The target is YojE from Bacillaceae: MDGKDLLHAYRQLWVNRSLTVEKNEIETLFIAIEKDLKDEMTHPRLRKSFNEKFHLAIKRIVSSLLSDNQKVKLIDCHIVVLEKLKKNNEGER

The starting binder is a nanobody, numbered sequentially along its chain: QLQLVESGGGLVQAGGSMRLSCAASRNTRRMFVGWHRQAPGKQRELVAKIILSITDYADSVKGRFTISRDNTKNTVYLQMNSLKVEDTAVYYCAAYDYVIDKEYWGQGTQVTVSS

Computed backbone of the complex, before any changes:
């Protein structure tokens, strides 16, 4: 699957969220997932944990009208990003 | 550590096909694996990359080259069709481990396209 197609599918998970295109579509997708799992759009004092945000993201993907192939690929990307965030923050929550 | 070994390069006539292989010493499915090339007197450029099953290509090779992965063999392939003289370069396999921010490179394989 082309990274452009998967980024387009990811955008369909959101009602009014725009994404700034980074260097390429794959990098844009991974950066967007990082920002979501870090809860960067929420005031720092109120942010949810990586695990809570991951849970919410998976529920959003599964409940969507995306194809099963698109859902699996997006979930796989979220797993990779969660692994990175946990690795970088070993010894935190 | 991760070791990458390229193979499959050589001499081919323009219009021909060739498949490069990048054998990894362990699984790279969750890494960005890419083929880069460097022609004489030019800077190294990304040709194609794959992470999971998601692919991306340079405009100059789109429609002619296909990157693929066989996770059972820990191998990433570059199928090159409709080869042109300007595709002549040393082709390098590189892997970037997104989780630990670490980069690995192969030694390169020469591809020469004759007219």
């Amino acid at each position: 699957m082309d990274g452009k197609d998967l980024l387009h599918a990811y955008r369909q998970l959101w009602v009014n969220r725009s994404l700034t295109v980074e260097k390429n579509e794959i990098e844009t997708l991974f950066i967007a997932i990082e920002k979501d799992l870090k809860d960067e759009m929420t005031h720092p004092r109120l942010r949810k944990s990586f695990n809570e945000k991951f849970h919410l993201a998976i529920k959003r993907i599964v409940s969507s009208l995306l194809s099963d192939n698109q859902k699996v690929k997006l979930i796989d990307c979220h797993i990779v990003v969660l692994e990175k965030l946990k690795k970088n923050n070993e010894g935190e929550r | 550590q991760l070791q990458l070994v390229e193979s499959g390069g050589g001499l081919v006539q323009a219009g021909g096909s060739m498949r490069l292989s990048c054998a990894a010493s362990r699984n790279t499915r969750r890494m960005f694996v890419g083929w880069h090339r460097q022609a004489p007197g030019k800077q190294r450029e990304l040709v194609a990359k794959i992470i999971l099953s998601i692919t991306d290509y340079a405009d100059s090779v789109k429609g002619r080259f296909t990157i693929s992965r066989d996770n059972t063999k820990n191998t990433v392939y570059l199928q090159m069709n409709s080869l042109k003289v300007e595709d002549t370069a040393v082709y390098y396999c590189a892997a970037y481990d997104y989780v630990i921010d670490k980069e690995y490179w192969g030694q390169g394989t020469q591809v020469t396209v004759s007219s």

All structures and mutation effects here come from computation, not from experiment.

Q: Would the binder's D56→W variant outcompete its parent, the best design so far?

A: Plausibly not; they are predicted to be evenly matched. D56, in CDR2, sits near the target's like-charged D2 and E25. Tryptophan removes that charge and rests against target N24 and I26, but the apparently friendlier fit brings no clear gain, so the parent stays.

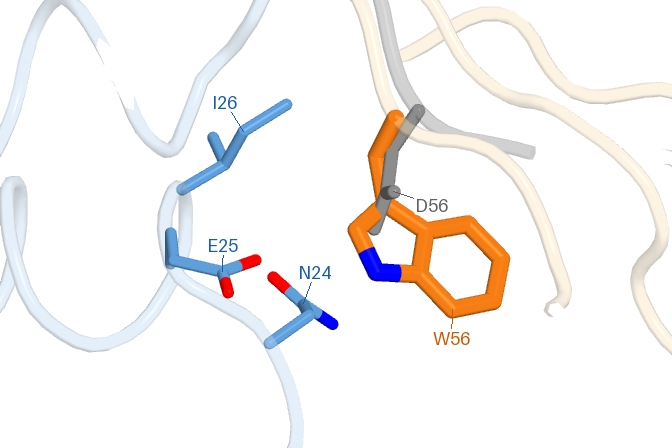
D56→W near target N24, E25 and I26, with the old side chain in gray, the new one in orange and the target's residues in blue. These views use one predicted model apiece and draw its polar contacts as dashes; only those that persist from model to model count as bonds in the text.

Q: Do R30→V, I54→V, Y98→V and V99→Y make the complex less stable?

A: Yes, it is predicted to be far less stable, and the variant cannot be placed reliably. Valine can reproduce neither R30's salt bridge to target E83 nor Y98's hydrogen bond to target E34 and broad contact with F30, V80, V81 and K84. These losses may contribute, but no mutation is isolated.

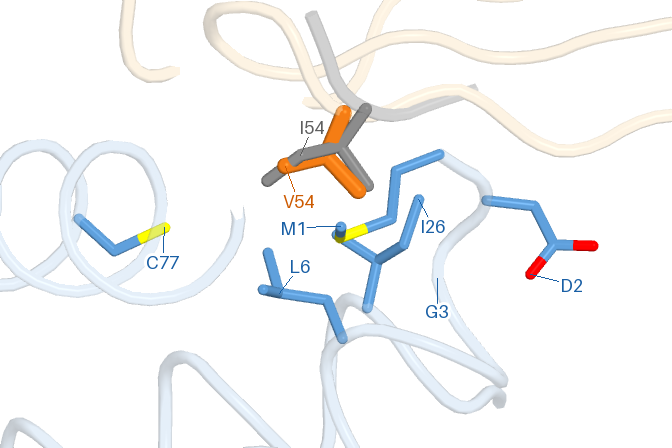
I54→V among target M1, L6, I26 and C77.

Q: What is the verdict on R30→K, I54→V, T55→I and Y98→F: help, hindrance or neither?

A: A predicted hindrance. The first three keep their contacts, including position 55's backbone hydrogen bonds to target M1 and G3. Phenylalanine at CDR3 position 98 lacks tyrosine's hydroxyl and loses the bond to target E34, along with contact with V80. That is a plausible cause, though the smaller V54 may also cost something.

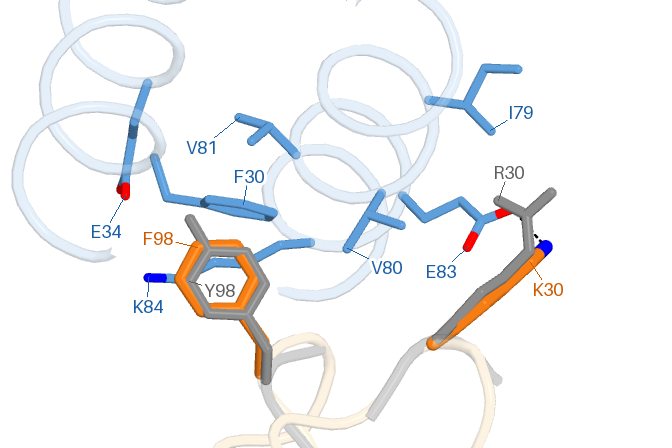
Y98→F and R30→K with target F30, E34, V80, E83 and K84.

Q: Would D56→V beat the parent to the target?

A: Probably not; the prediction is a tie. Valine trades the nearby like charges for contact with target I26. As with tryptophan, removing this acid seems insufficient by itself.

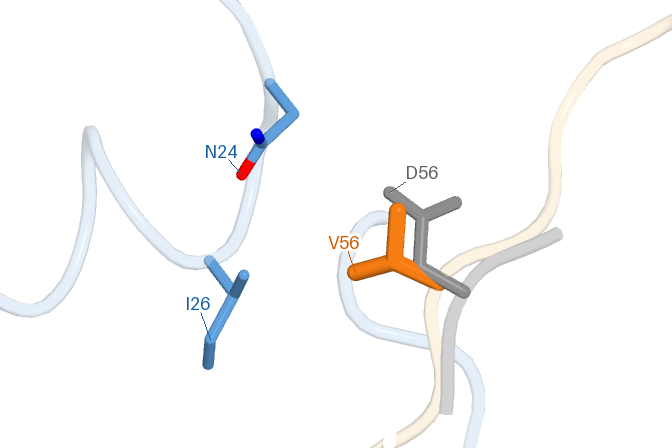
D56→V beside target N24 and I26.

Q: Do D97→E and V99→A, both in CDR3, destabilize the association?

A: Yes, the modelled association is less stable. Neither acid at 97 touches the target steadily. V99 lies against target E83, K84 and K87, whereas alanine only grazes that helix, so lost packing is the likelier explanation.

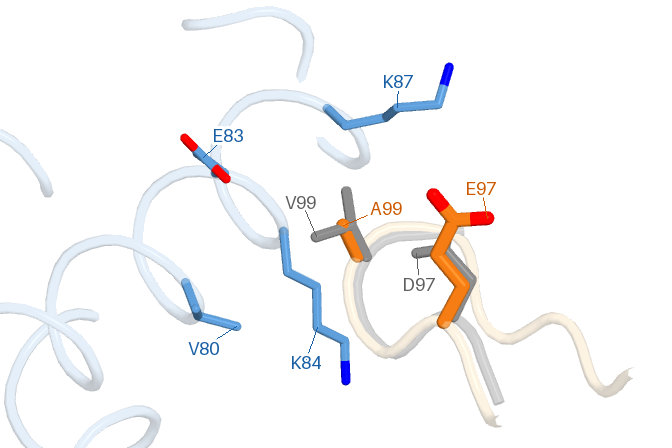
V99→A and D97→E with target V80, E83, K84 and K87.

Q: Are S53→D and D56→W a help, a hindrance or neither?

A: A help to predicted binding, and this variant becomes the parent. CDR2 position 53 keeps its backbone bond to target M1, while its hydrogen bond to target K73 becomes a salt bridge. W56 again covers target N24 and I26, and the binder's L52 gains a backbone hydrogen bond to K73. Since D56→W alone is neutral, the gain appears to need D53, by itself or in partnership with the tryptophan.

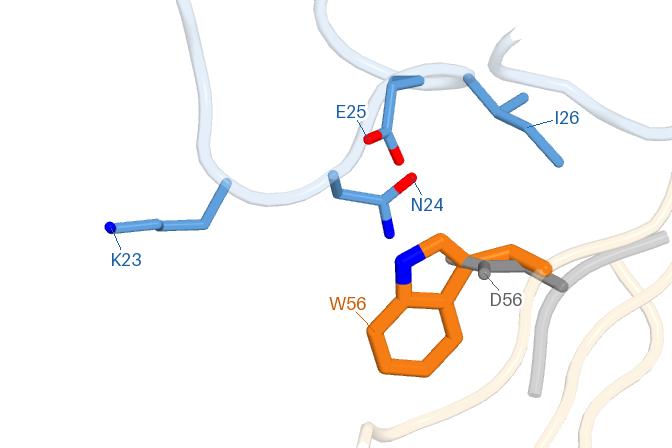
D56→W beside target K23, N24, E25 and I26.

Q: Would a variant with R29→Y, I51→T, Y57→H and V99→L outcompete this parent?

A: Yes, it is predicted to, and all four mutations carry forward. In CDR1, R29 pairs with target D76 but sits close to the positive K73. Neutral tyrosine hydrogen-bonds to both, which may relieve repulsion. T51 still touches target F30, H57 has no steady partner, and L99 lies against target E83 and K84. The credit cannot be divided, and the gain comes despite D53 losing its salt bridge.

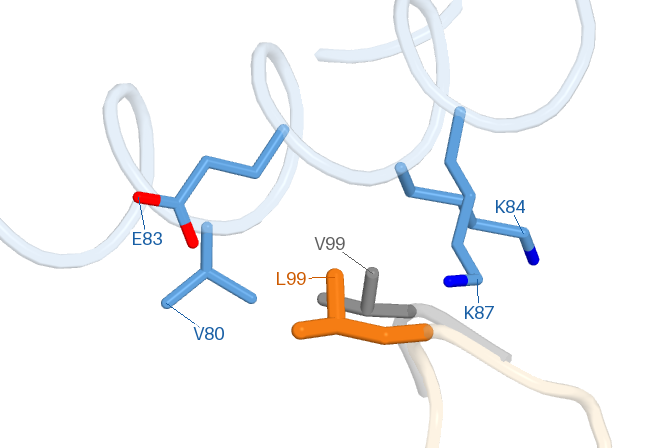
V99→L alongside target V80, E83, K84 and K87.

Q: Do Y29→I and F32→N make the complex less stable?

A: Yes, far less stable in the prediction. Isoleucine cannot make Y29's hydrogen bonds to target K73 and D76, and small, polar asparagine gives up F32's hydrophobic contact with target I26 and F30. Both CDR1 positions drop out of the interface.

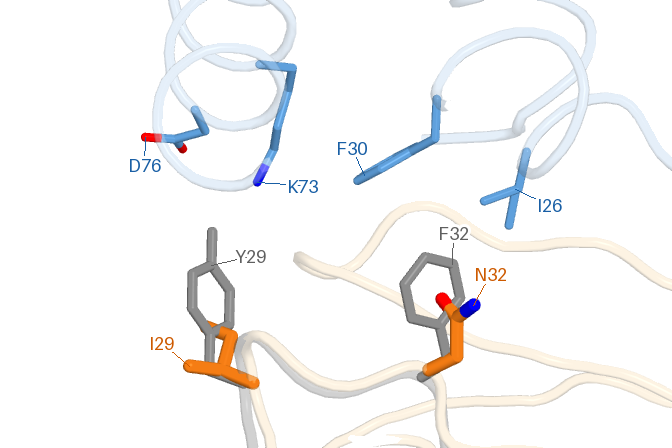
F32→N and Y29→I with target I26, F30, K73 and D76.

Q: Do Y29→R, D53→S, W56→D and H57→Y help, hinder or do neither?

A: They greatly hinder predicted binding, and no dependable arrangement emerges. These reversions remove Y29's hydrogen bonds and W56's contact with target N24 and I26. They also restore charges that earlier sat near like charges on the target, a possible part of the penalty.

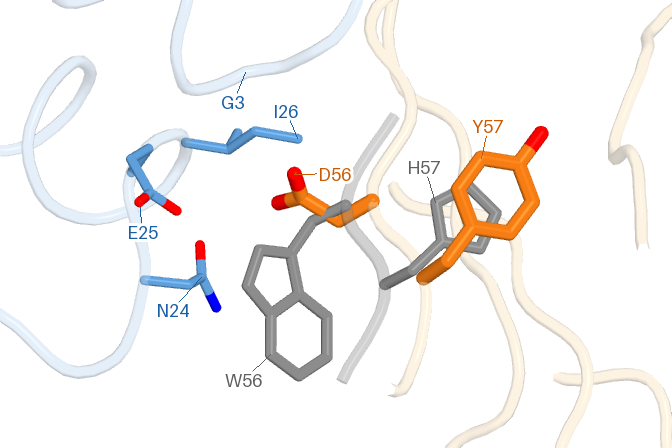
W56→D and H57→Y with target G3, N24, E25 and I26.

Q: Would the variant carrying R30→N and I54→V win out over the parent?

A: No, it is expected to lose. In this parent, R30 forms a salt bridge with target D76 and leans on V80, while the shorter, neutral asparagine merely brushes V80. V54 still reaches target L6 and I26 and adds K73, but may fill the space less well. Either mutation could be responsible.

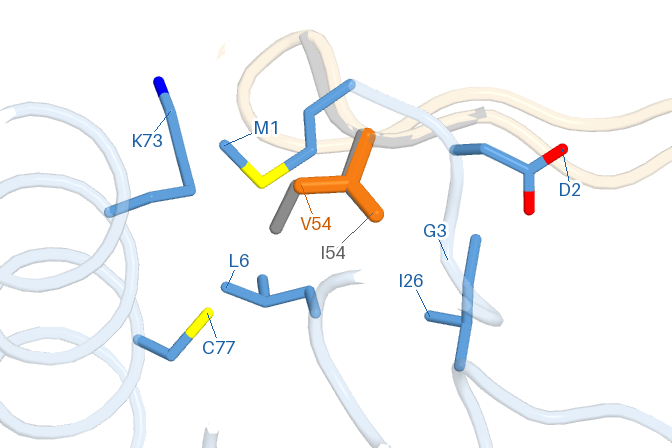
I54→V among target L6, I26, K73 and C77.

Q: Do R30→A, F32→W, L52→F and Y98→H weaken the association?

A: Yes, the computed association is much weaker, with no trustworthy placement. F32 and L52 already fit against the target, at I26 and F30 and at D76, C77 and V80 respectively, so larger side chains may crowd it. Meanwhile, positions 30 and 98 lose reach. Their separate effects are unknown.

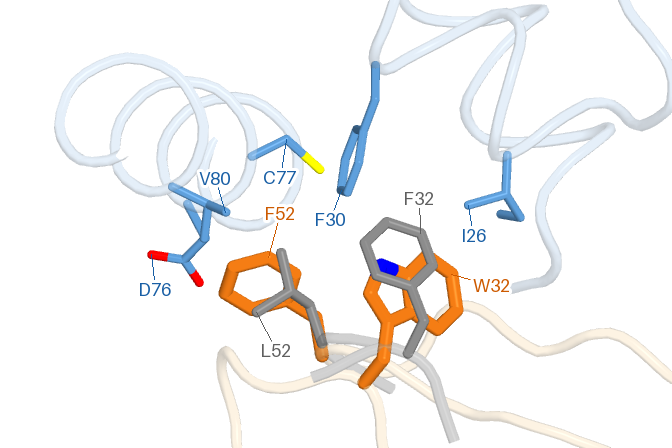
L52→F and F32→W with target I26, F30, D76, C77 and V80.

Q: What about M31→G and T51→I: help, hindrance or neither?

A: Neither, by the prediction, and the parent stays. Position 31 has no steady contact either way, and isoleucine at 51 meets target F30 just as threonine does. That spot seems to accept either branched side chain.

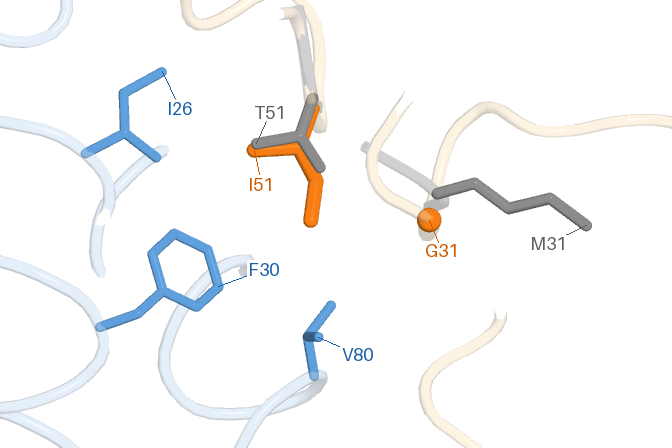
T51→I and M31→G with target I26, F30 and V80.

Q: Would Y29→P with I54→V outcompete the parent?

A: No, the prediction has it losing. Proline gives up the hydrogen bonds to target K73 and D76 and may constrain CDR1, where the binder's R30 switches from target D76 to E83. V54 keeps its partners, so the contacts point toward position 29 without clearing the valine.

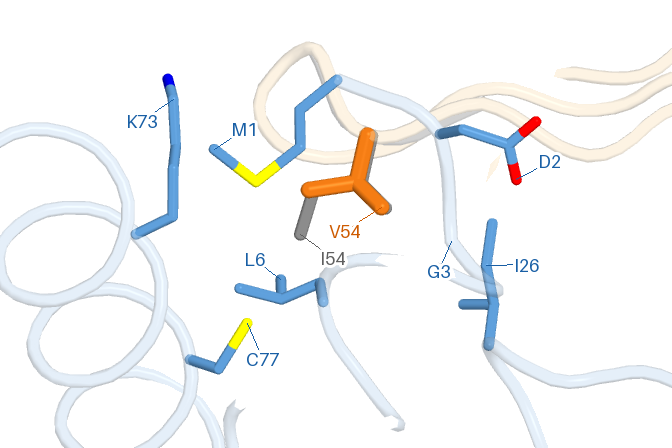
I54→V with target M1, L6, I26, K73 and C77.

Q: Do Y29→L, I54→P, L99→H and I100→V make the complex less stable?

A: Yes, predicted stability falls sharply, and the binder's position becomes uncertain. Leucine lacks Y29's hydroxyl, and proline could distort the CDR2 backbone that pairs with target M1 and G3. The CDR3 mutations also alter residues facing target E83, K84 and K87, leaving several possible causes.

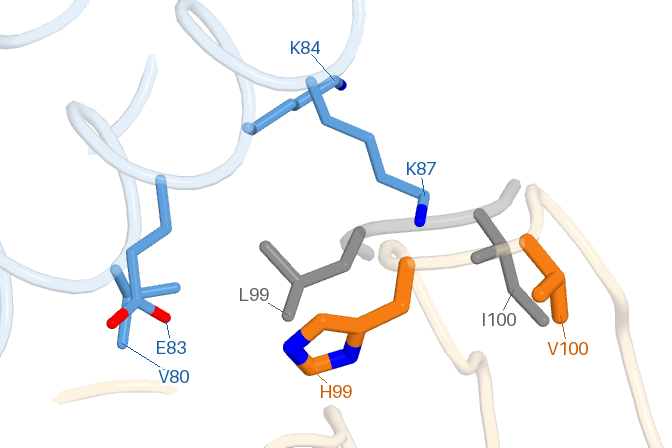
L99→H and I100→V, laid onto the parent's pose, with target V80, E83, K84 and K87.

Q: Are L52→K and Y98→M a help, a hindrance or neither?

A: A large predicted hindrance. K52 gains a salt bridge to target D76 but abandons leucine's hydrophobic contact with C77 and V80. M98 loses target V81 and the hydrogen bond to E34. The new charge pair apparently cannot make up for what is lost.

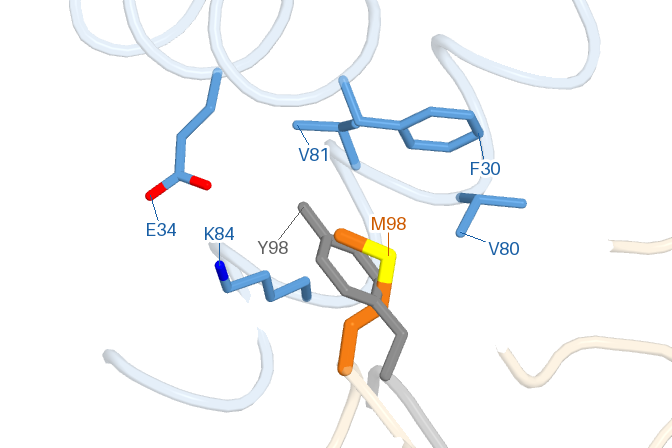
Y98→M among target F30, E34, V80, V81 and K84.

Q: Would a variant with F32→M and I54→T beat the parent?

A: No, it is predicted to lose badly, with no reliable binding geometry. In the parent, F32 and I54 together cover the target's hydrophobic L6, I26 and F30. A flexible methionine and a smaller, polar threonine probably suit that patch poorly.

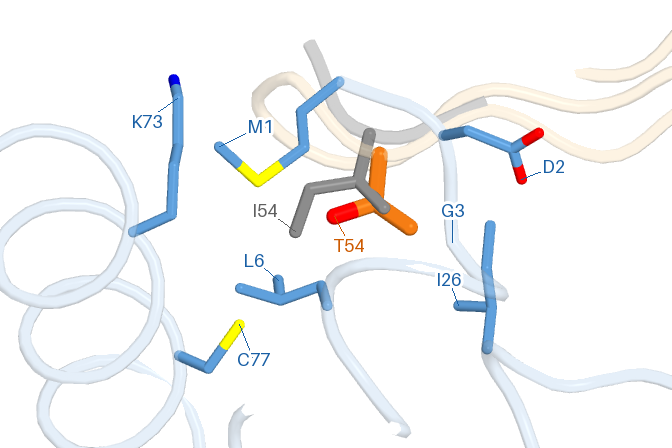
I54→T, laid onto the parent's pose, with target L6, I26, K73 and C77.

Q: Do T51→I, D53→S, W56→D and H57→Y destabilize the association?

A: Yes, the modelled association is far less stable. S53 hydrogen-bonds to target K73 but loses the backbone bond to M1, and the binder's L52 loses its own bond to K73. D56 again puts an acid beside target E25. This fits the earlier suggestion that D53 and W56 are useful together, though two other residues also change.

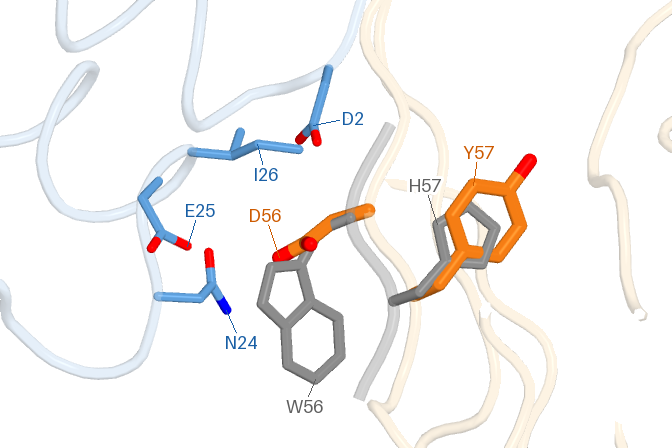
W56→D and H57→Y with target D2, N24, E25 and I26.

Q: What is the verdict on R30→A and L99→F: help, hindrance or neither?

A: Neither, as computed, so the parent stays. Alanine gives up R30's contacts with target D76 and V80, while F99 reaches target V80 as well as E83 and K84. Either the arginine is dispensable or the larger ring compensates for it.

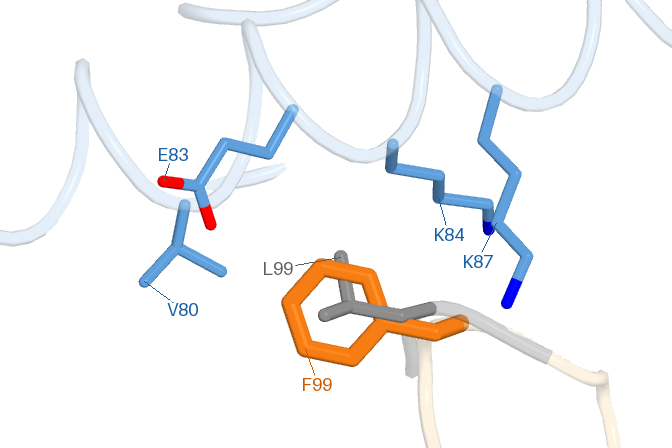
L99→F alongside target V80, E83, K84 and K87.

Q: Would the M31→F variant outcompete the parent?

A: Yes, the prediction says it would, and the mutation is kept. Neither side chain at this CDR1 position touches the target steadily, so direct contacts do not explain the gain. Elsewhere, W56 gains a hydrogen bond to target E25 and Y98 a backbone hydrogen bond to target K84, while K49 loses its bond to target N24. The ring may act indirectly by shaping the loops.

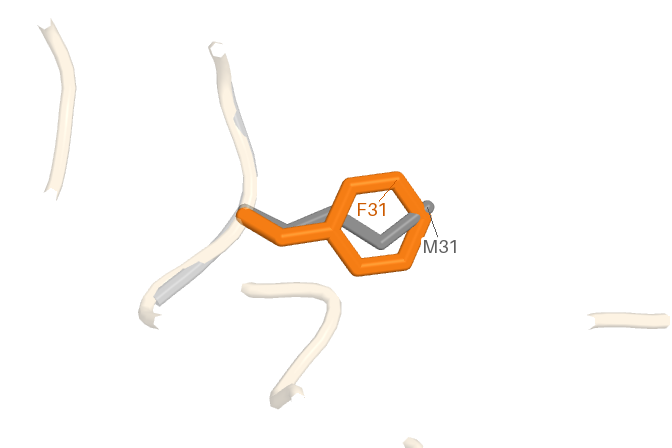
M31→F, with no target residue close enough to be drawn.

The best design carries R29→Y, M31→F, I51→T, S53→D, D56→W, Y57→H and V99→L. It has a confidently modelled interface and is predicted to bind far better than the starting nanobody.

Its sequence is: QLQLVESGGGLVQAGGSMRLSCAASRNTYRFFVGWHRQAPGKQRELVAKITLDITWHADSVKGRFTISRDNTKNTVYLQMNSLKVEDTAVYYCAAYDYLIDKEYWGQGTQVTVSS

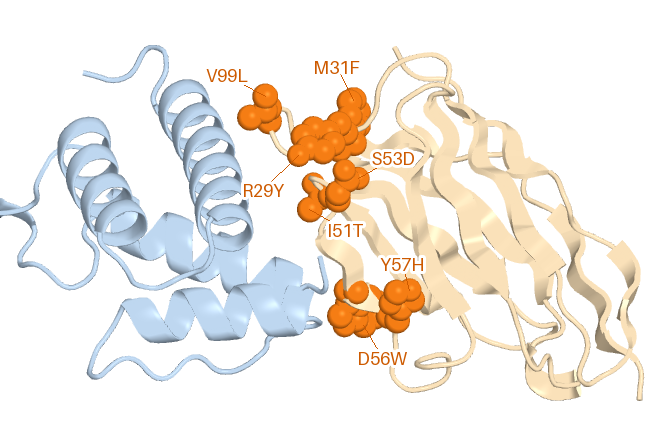
The whole final complex, with the target in pale blue, the binder in pale orange and side chains that differ from the start as orange spheres.

Against YojE, the predictions favor a hydrophobic center with well-matched polar edges. The binder's F32 and I54 cover target L6, I26 and F30, and its L52 covers target C77 and V80. Tyrosine at 98 spans target F30, V80, V81 and K84 while hydrogen-bonding to E34. The binder's backbone at 53 and 55 pairs with the target's N-terminus.

Around that center, the favored binder has a neutral hydrogen-bonding tyrosine at 29, aspartate at 53 together with tryptophan at 56, a sizeable hydrophobic residue at 99 and phenylalanine at 31. Position 51 accepts threonine or isoleucine, and R30 looks negotiable when 99 is phenylalanine.

Most of the warnings come from combined mutations, so they are tentative for any one position. The predictions argue against shrinking 54 or 99, putting polar or charged side chains at 32, 52 or 54, introducing proline at 29 or 54, and replacing the tyrosines at 29 and 98.